Target, archaeal large ribosomal subunit protein uL13: MTVIDAEGAILGRLASEVAKRVLRGEEIVIVNAEMVVITGNKDWIIKTYQEEREKKNVANPRRFGPKFPRRPDDILRRTIRKMLPYKKPKGREAFKRVKVYVGNPKNLTVDEKISHKLNTTKYITLAELSKHLGAKF

Starting nanobody: QVQLVESGGGLVQAGGSLRLSCAASGYPFSRLPFGWYRQAPGKERELVAGITSRGRYTYYADSVKGRFTISRDNAKNTVYLQMNSLKPEDTAVYYCAAGRFPYNEFEYWGQGTQVTVSS

Predicted structure:
């Protein structure tokens, strides 16, 4: 089991790295998910997430399917799942090896920190994005 | 994977208009948000307009608000940028870009089309 502090990690890059490691059999716990960032124009990012949430909430015949993730931990977990071959048993077993927390509620000792150098000043944290989506955490 | 081909660039007089098109293939077009970026010589690429996958929301940089309009036609797999009241400072290579939710980072890019606005 590897505990990763994700503060300052870029969402897509973090999710890709974690997906590769859990496919190889590693068990990973991610803490501080709310401090993960998405690079790009903040207003644009919020608008794209808002449309996706509304898309899931419209009278789509699949409305009874998975809810749109609004919390930081749910957003990160869903992003990792999308990078796994989830239709196959291998992908589903790999996804069971990942746990994601807002903060560090179990006071786990951190084994590794993943953060990324930002080449831009434009970004949004998952904490801020989640607040715009109406999540409490 | 996703292929993006821009067209409609060219030379235009200040105050004139151009309409850029971006034809997309290789992925369900209706699932992709799109943006138009531009890059002038010696400057960084900037997002000038964006449109969400269903087209409900749009984004415009302050420098182009009221002059540029982004739209999409999901039946034709095409994104448009209508550029009115063009200024010499709009001169740049314009790139169509598509992202994938949930990353919201643009990972697919066209080759670019030159827009030149003469005074």
């Amino acid at each position: 089991m590897t505990v990763i502090d994700a503060e300052g990690a870029i969402l897509g890059r973090l999710a890709s790295e974690v997906a590769k490691r859990v496919l190889r059999g590693e068990e990973i716990v991610i803490v501080n998910a709310e401090m993960v960032v998405i690079t790009g124009n903040k207003d644009w990012i919020i608008k794209t997430y808002q449309e996706e949430r509304e898309k899931k909430n419209v009278a789509n015949p699949r409305r009874f399917g998975p809810k749109f993730p609004r919390r930081p931990d749910d957003i990160l977990r869903r992003t990792i799942r999308k990078m796994l071959p989830y239709k196959k048993p291998k992908g589903r077993e790999a996804f069971k090896r990942v746990k994601v927390y807002v903060g560090n509620p179990k006071n786990l000792t951190v084994d590794e920190k993943i953060s990324h150098k930002l080449n831009t000043t434009k970004y949004i944290t998952l904490a801020e994005l989640s607040k715009h989506l109406g999540a409490k955490f | 994977q996703v292929q993006l081909v821009e067209s409609g660039g060219g030379l235009v007089q200040a105050g004139g208009s151009l309409r850029l098109s971006c034809a997309a293939s290789g992925y369900p077009f209706s699932r992709l948000p799109f943006g138009w970026y531009r890059q002038a010589p010696g400057k960084e690429r900037e997002l000038v307009a964006g449109i969400t996958s269903r087209g409900r929301y749009t984004y415009y940089a302050d420098s182009v608000k009221g002059r540029f309009t982004i739209s999409r036609d999901n039946a034709k797999n095409t994104v448009y940028l209508q550029m009115n009241s063009l200024k010499p400072e709009d001169t740049a290579v314009y790139y169509c870009a598509a992202g994938r939710f949930p990353y919201n980072e643009f990972e697919y890019w066209g080759q670019g089309t030159q827009v030149t606005v003469s005074s």

The site centred on a helix spanning target Asp43 to Lys55. The nanobody's CDR2 loop lay along target Trp44, Lys47, Glu51 and Glu54, while CDR3 reached past target Tyr49 to target Gly12, Thr79 and Met83.

Numbering is sequential along each chain, without an antibody scheme, and residues not marked as the target's are the binder's. All structures and outcomes here were computed, so they remain plausible predictions that no measurement has checked.

## Round 1: Asn104Leu

Asn104 in CDR3 touched target Ile45 and hydrogen-bonded to target Thr48. As a variant of the starting parent, Asn104Leu was predicted to be an equally effective binder and was not kept. Leucine lost the hydrogen bond but added packing against target Trp44 and Tyr49, plausibly an even trade.

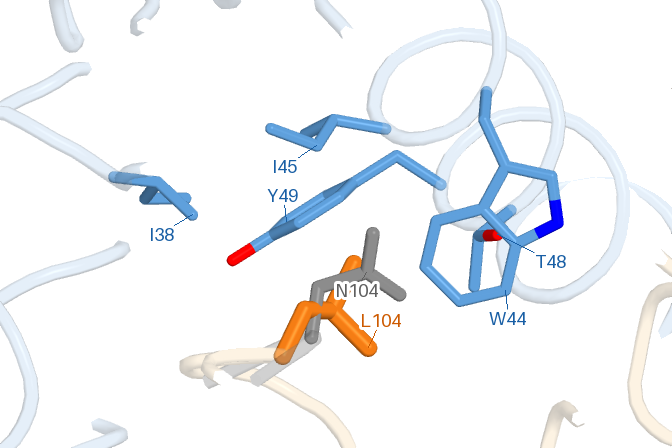
Asn104Leu beside target Trp44, Ile45, Thr48 and Tyr49, with the old side chain gray, the new one orange and target residues blue. In every panel, a dashed line is a polar contact in that particular model; the text goes by what most predictions agree on, which may be fewer bonds.

## Round 2: Gly55Arg

Gly55 in CDR2 made a backbone hydrogen bond to target Glu51. Gly55Arg left modelled potency about equal, and the parent stayed. Arginine made the same bond, which needs no particular side chain, and added nothing.

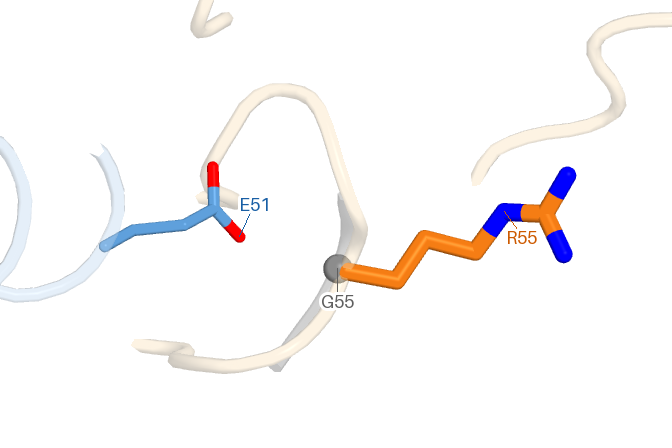
Gly55Arg beside target Glu51.

## Round 3: Gly50Asn and Arg56Phe

In CDR2, Gly50 grazed target Trp44, while Arg56 contacted target Glu51 and formed a salt bridge with target Glu54. The double variant was predicted to bind far worse and was dropped. It could not be placed reliably on the target. Crowding at position 50 and lost charge pairing at 56 were both possible causes.

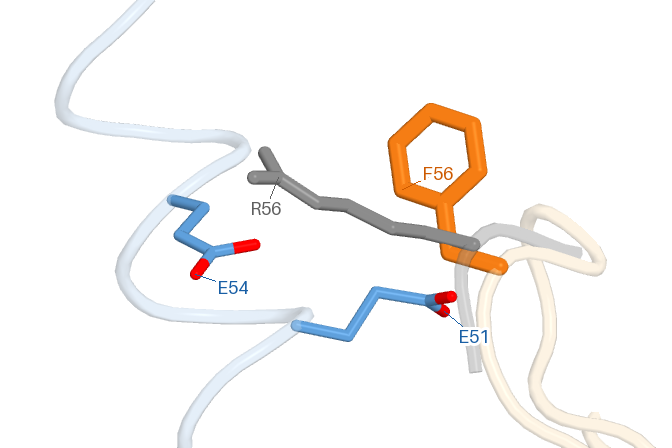
Arg56Phe beside target Glu51 and Glu54.

## Round 4: Phe101Trp

Phe101 in CDR3 rested against target Tyr49, Glu52 and Phe68. Phe101Trp was a stronger predicted binder and became the parent. Tryptophan left target Glu52 but reached target Pro69, Ile75, Arg78, Thr79 and Lys82, hydrogen-bonding to that threonine. Its larger ring and NH donor probably outweighed the packing that Pro102 and Tyr103 lost on target Thr79.

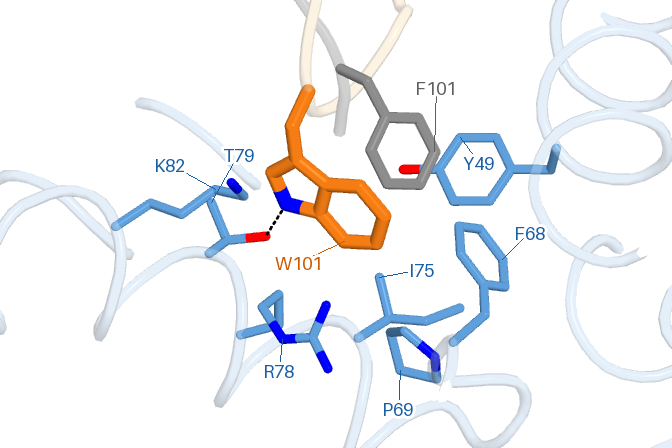
Phe101Trp among target Tyr49, Phe68, Ile75 and Thr79.

## Round 5: Arg54Asn and Arg56Asn

Both CDR2 arginines bonded to target Glu51 through the backbone. Arg54 also touched target Lys55, and Arg56 paired with target Glu54. Together, the mutations rendered the binder far less potent in the model and were discarded.

Asn54 still held target Glu51, but Asn56 made no lasting contact and Gly55 lost its backbone bond. A short, neutral side chain cannot replace a salt bridge, which may explain the decline, though neither mutation was tested alone.

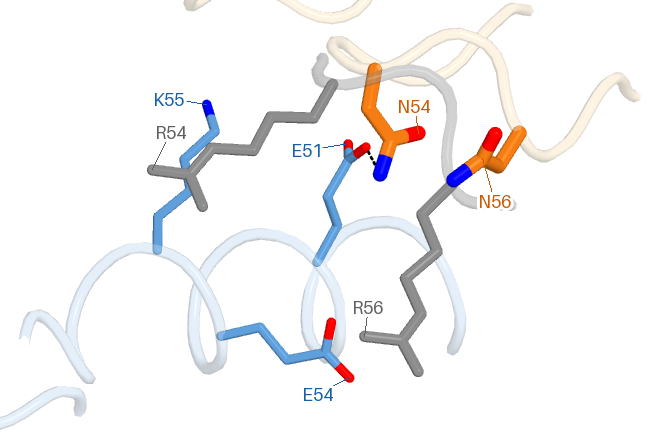
Arg54Asn and Arg56Asn beside target Glu51, Glu54 and Lys55.

## Round 6: Pro33Arg and Pro102Thr

Pro33 in CDR1 lay against target Trp44 and Thr48. Pro102 in CDR3 touched target Leu11 and made a backbone hydrogen bond to target Tyr49. The double variant was predicted to bind better, and both mutations were carried forward.

Arg33 kept proline's partners. Thr102 kept the backbone bond and packed against target Thr48, Tyr49 and Glu52. Nearby, Tyr103 gained target Leu11, Thr79 and Met83, while Trp101 lost target Tyr49 and Phe68. Removing two rigid prolines may have let the loops resettle, but the credit could not be divided.

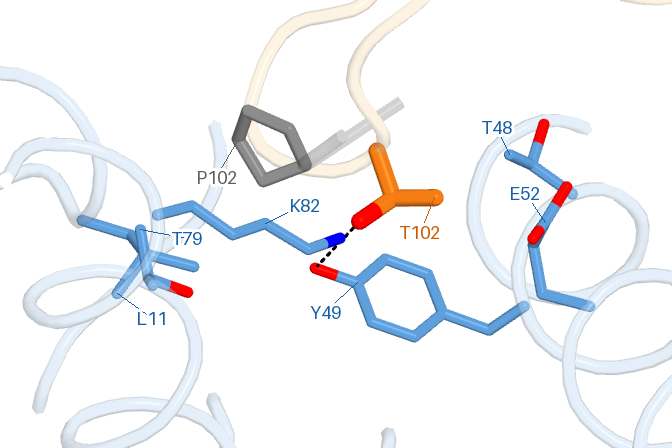
Pro102Thr among target Leu11, Thr48, Tyr49 and Glu52.

## Round 7: Phe106Val

Phe106 in CDR3 leaned on target Trp44. Phe106Val was computed to be about as effective a binder as the parent, which was retained. Valine made no stable contact and Thr102 lost its backbone bond, while Thr52 gained target Thr48. The aromatic ring appeared dispensable.

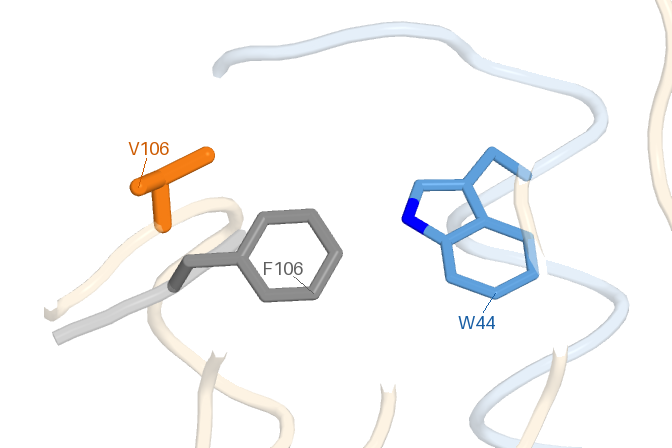
Phe106Val beside target Trp44.

## Round 8: Gly55Tyr and Phe106His

Gly55 offered only its backbone bond to target Glu51, and Phe106 touched only target Trp44. The two mutations lowered predicted potency and were dropped. Tyr55 kept the bond and added packing on target Glu51, Glu54 and Lys55, while His106 still met target Trp44. These contacts neither explained the loss nor singled out one mutation.

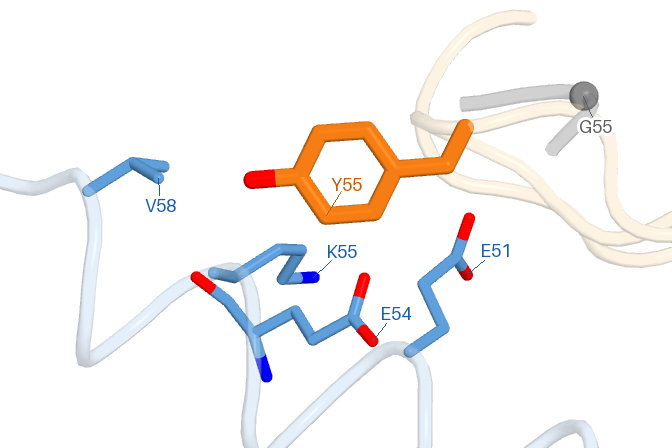
Gly55Tyr beside target Glu51, Glu54, Lys55 and Val58.

## Round 9: Glu105Leu

Glu105 in CDR3 touched target Gly40 and Trp44 and hydrogen-bonded to the backbone of target Asn41. The Glu105Leu variant was expected to bind worse and was not kept. Leucine touched target Ile45 instead, and Thr102 lost its backbone bond. A new salt bridge from Arg33 to target Glu52 apparently could not make up for losing the polar hold on the target's loop.

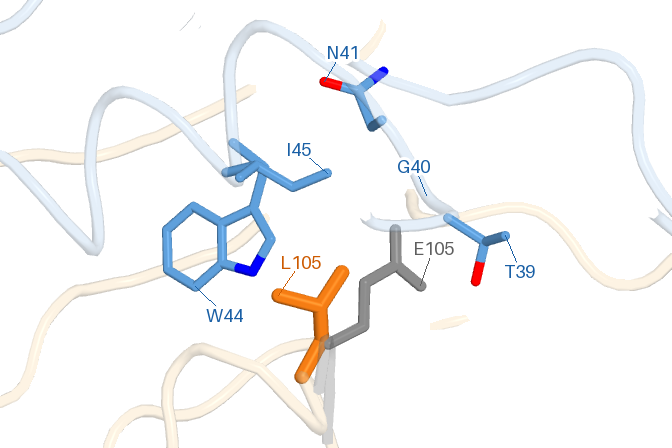
Glu105Leu beside target Gly40, Asn41, Trp44 and Ile45.

## Round 10: Tyr59Arg

Tyr59 in CDR2 covered target Asn41, Asp43 and Trp44, hydrogen-bonding to the asparagine. Tyr59Arg was a far weaker binder in the model, so the parent stood. Arginine lost that bond and, despite its complementary charge, the contact with target Asp43. Framework Leu47 also left target Trp44, and Thr58 lost its backbone bond to target Lys47. The flat tyrosine ring probably helped seat this whole edge.

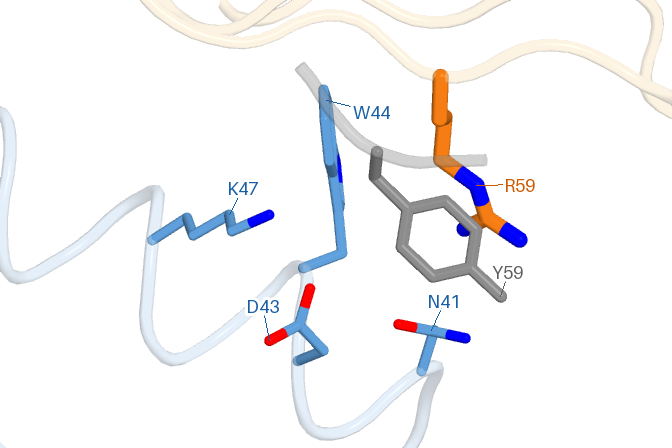
Tyr59Arg beside target Asn41, Asp43, Trp44 and Lys47.

## Round 11: Glu107Asp

Glu107 in CDR3 had no persistent contact with the target. Glu107Asp raised the binder's predicted potency and joined the parent. Aspartate, one methylene shorter with the same charge, had no such contact either, so the interface offered no explanation.

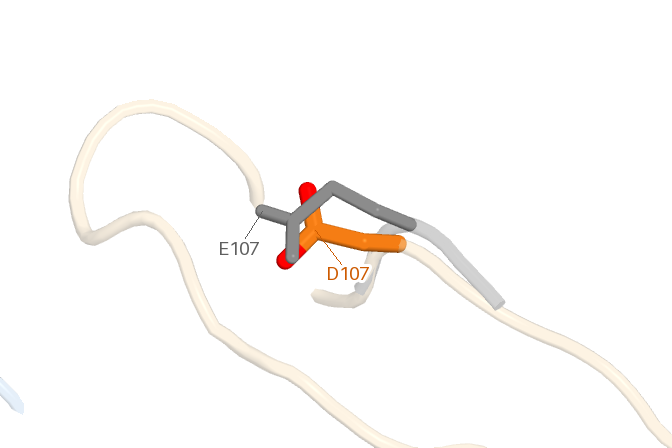
Glu107Asp, with no target residue near enough to be drawn.

## Round 12: Arg33Asn

Arg33 lay across target Trp44 and Thr48. The Arg33Asn variant was predicted to bind far worse and was discarded. Asparagine reached only target Trp44, and Thr102 lost its packing on target Tyr49 and Glu52, despite gains elsewhere. Arginine's length may have both covered the helix and supported CDR3.

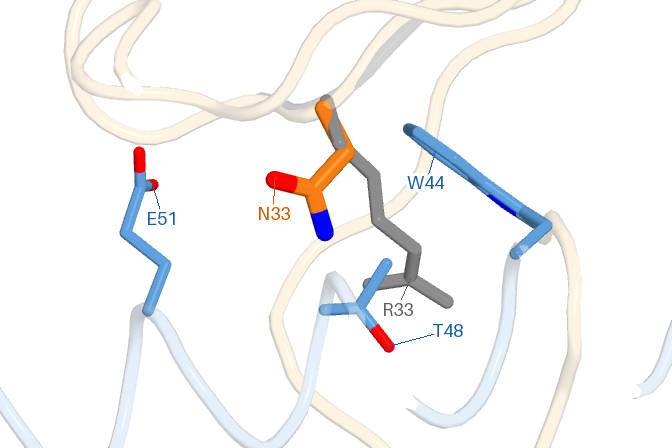
Arg33Asn beside target Trp44, Thr48 and Glu51.

## Round 13: Arg33Gly

This mutation removed the side chain that spanned target Trp44 and Thr48. Arg33Gly was a far weaker predicted binder than the parent, and arginine stayed. Glycine made no lasting contact, Thr102 let go of target Tyr49, and Ser53 lost its bond to target Lys55. This again suggested that Arg33 steadied other contacts.

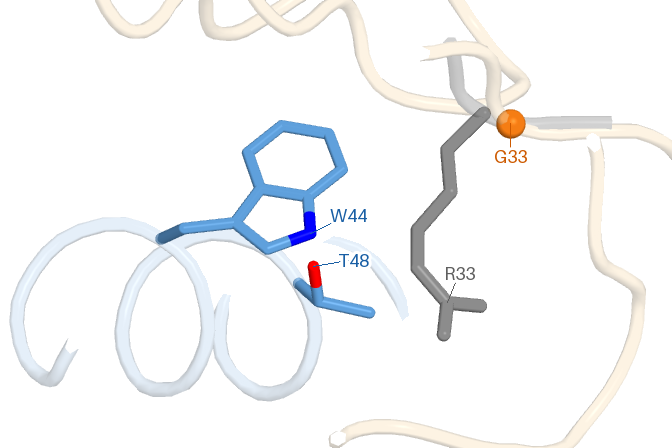
Arg33Gly beside target Trp44 and Thr48.

## Round 14: Ser53Gln

Ser53 in CDR2 hydrogen-bonded to target Glu51 and Lys55. Ser53Gln left computed potency about equal and was not adopted. Glutamine kept the backbone bond to target Glu51 and the bond to target Lys55, but lost the side-chain bond to the glutamate. A new backbone bond between Glu105 and target Trp44 may have compensated.

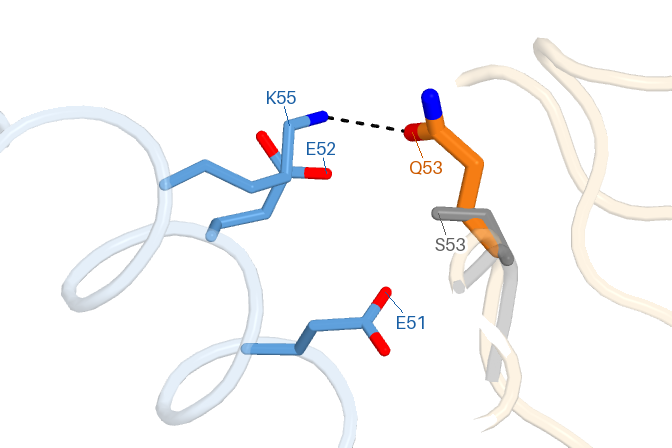
Ser53Gln beside target Glu51, Glu52 and Lys55.

## Round 15: Tyr103Trp and Glu105Leu

In CDR3, Tyr103 sat against target Leu11, Gly12, Thr79 and Met83, while Glu105 held target Gly40, Asn41 and Trp44. The double variant bound worse in the model and was dropped. Trp103 kept tyrosine's partners and added target Lys82, but Leu105 left the target's loop, touching only target Trp44 and Ile45. Glu105Leu had been unfavorable alone, making it the likelier cause.

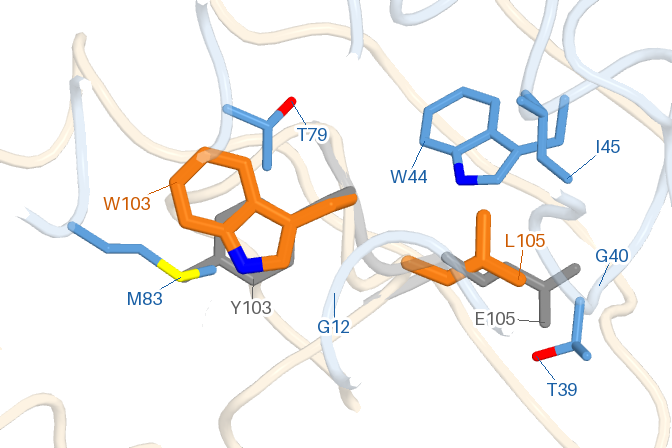
Tyr103Trp and Glu105Leu among target Gly12, Gly40, Trp44, Ile45, Thr79 and Met83.

## The final design

The best design carried Pro33Arg, Phe101Trp, Pro102Thr and Glu107Asp. It was predicted to bind far better than the start, with a confidently modelled interface.

Final nanobody: QVQLVESGGGLVQAGGSLRLSCAASGYPFSRLRFGWYRQAPGKERELVAGITSRGRYTYYADSVKGRFTISRDNAKNTVYLQMNSLKPEDTAVYYCAAGRWTYNEFDYWGQGTQVTVSS

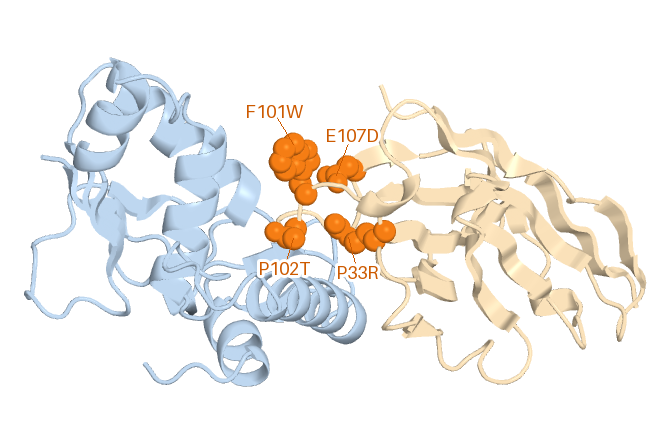
The final complex, with the target pale blue, the binder pale orange and the side chains changed from the start as orange spheres.

The predictions favored a binder that combined packing around target Trp44 with polar bonds to target Glu51 and Glu54. That meant a long arginine at 33, tyrosine's ring and hydroxyl at 59, hydrogen bonds from residues 52 to 56 around target Glu51, and a positive Arg56 facing target Glu54, with Tyr57 alongside.

In CDR3, they favored the small, polar Thr102 against target Tyr49, an aromatic residue at 103 over target Leu11 and Met83, and Glu105 bonded to the backbone of target Asn41. Trp101 and Asp107 each helped when introduced, although neither held a steady target contact in the final model.

Positions 53, 55, 104 and 106 each tolerated a single substitution without gain. The predictions argued against asparagine or glycine at 33, arginine at 59, leucine at 105, Tyr55 combined with His106, and both paired changes that removed Arg56.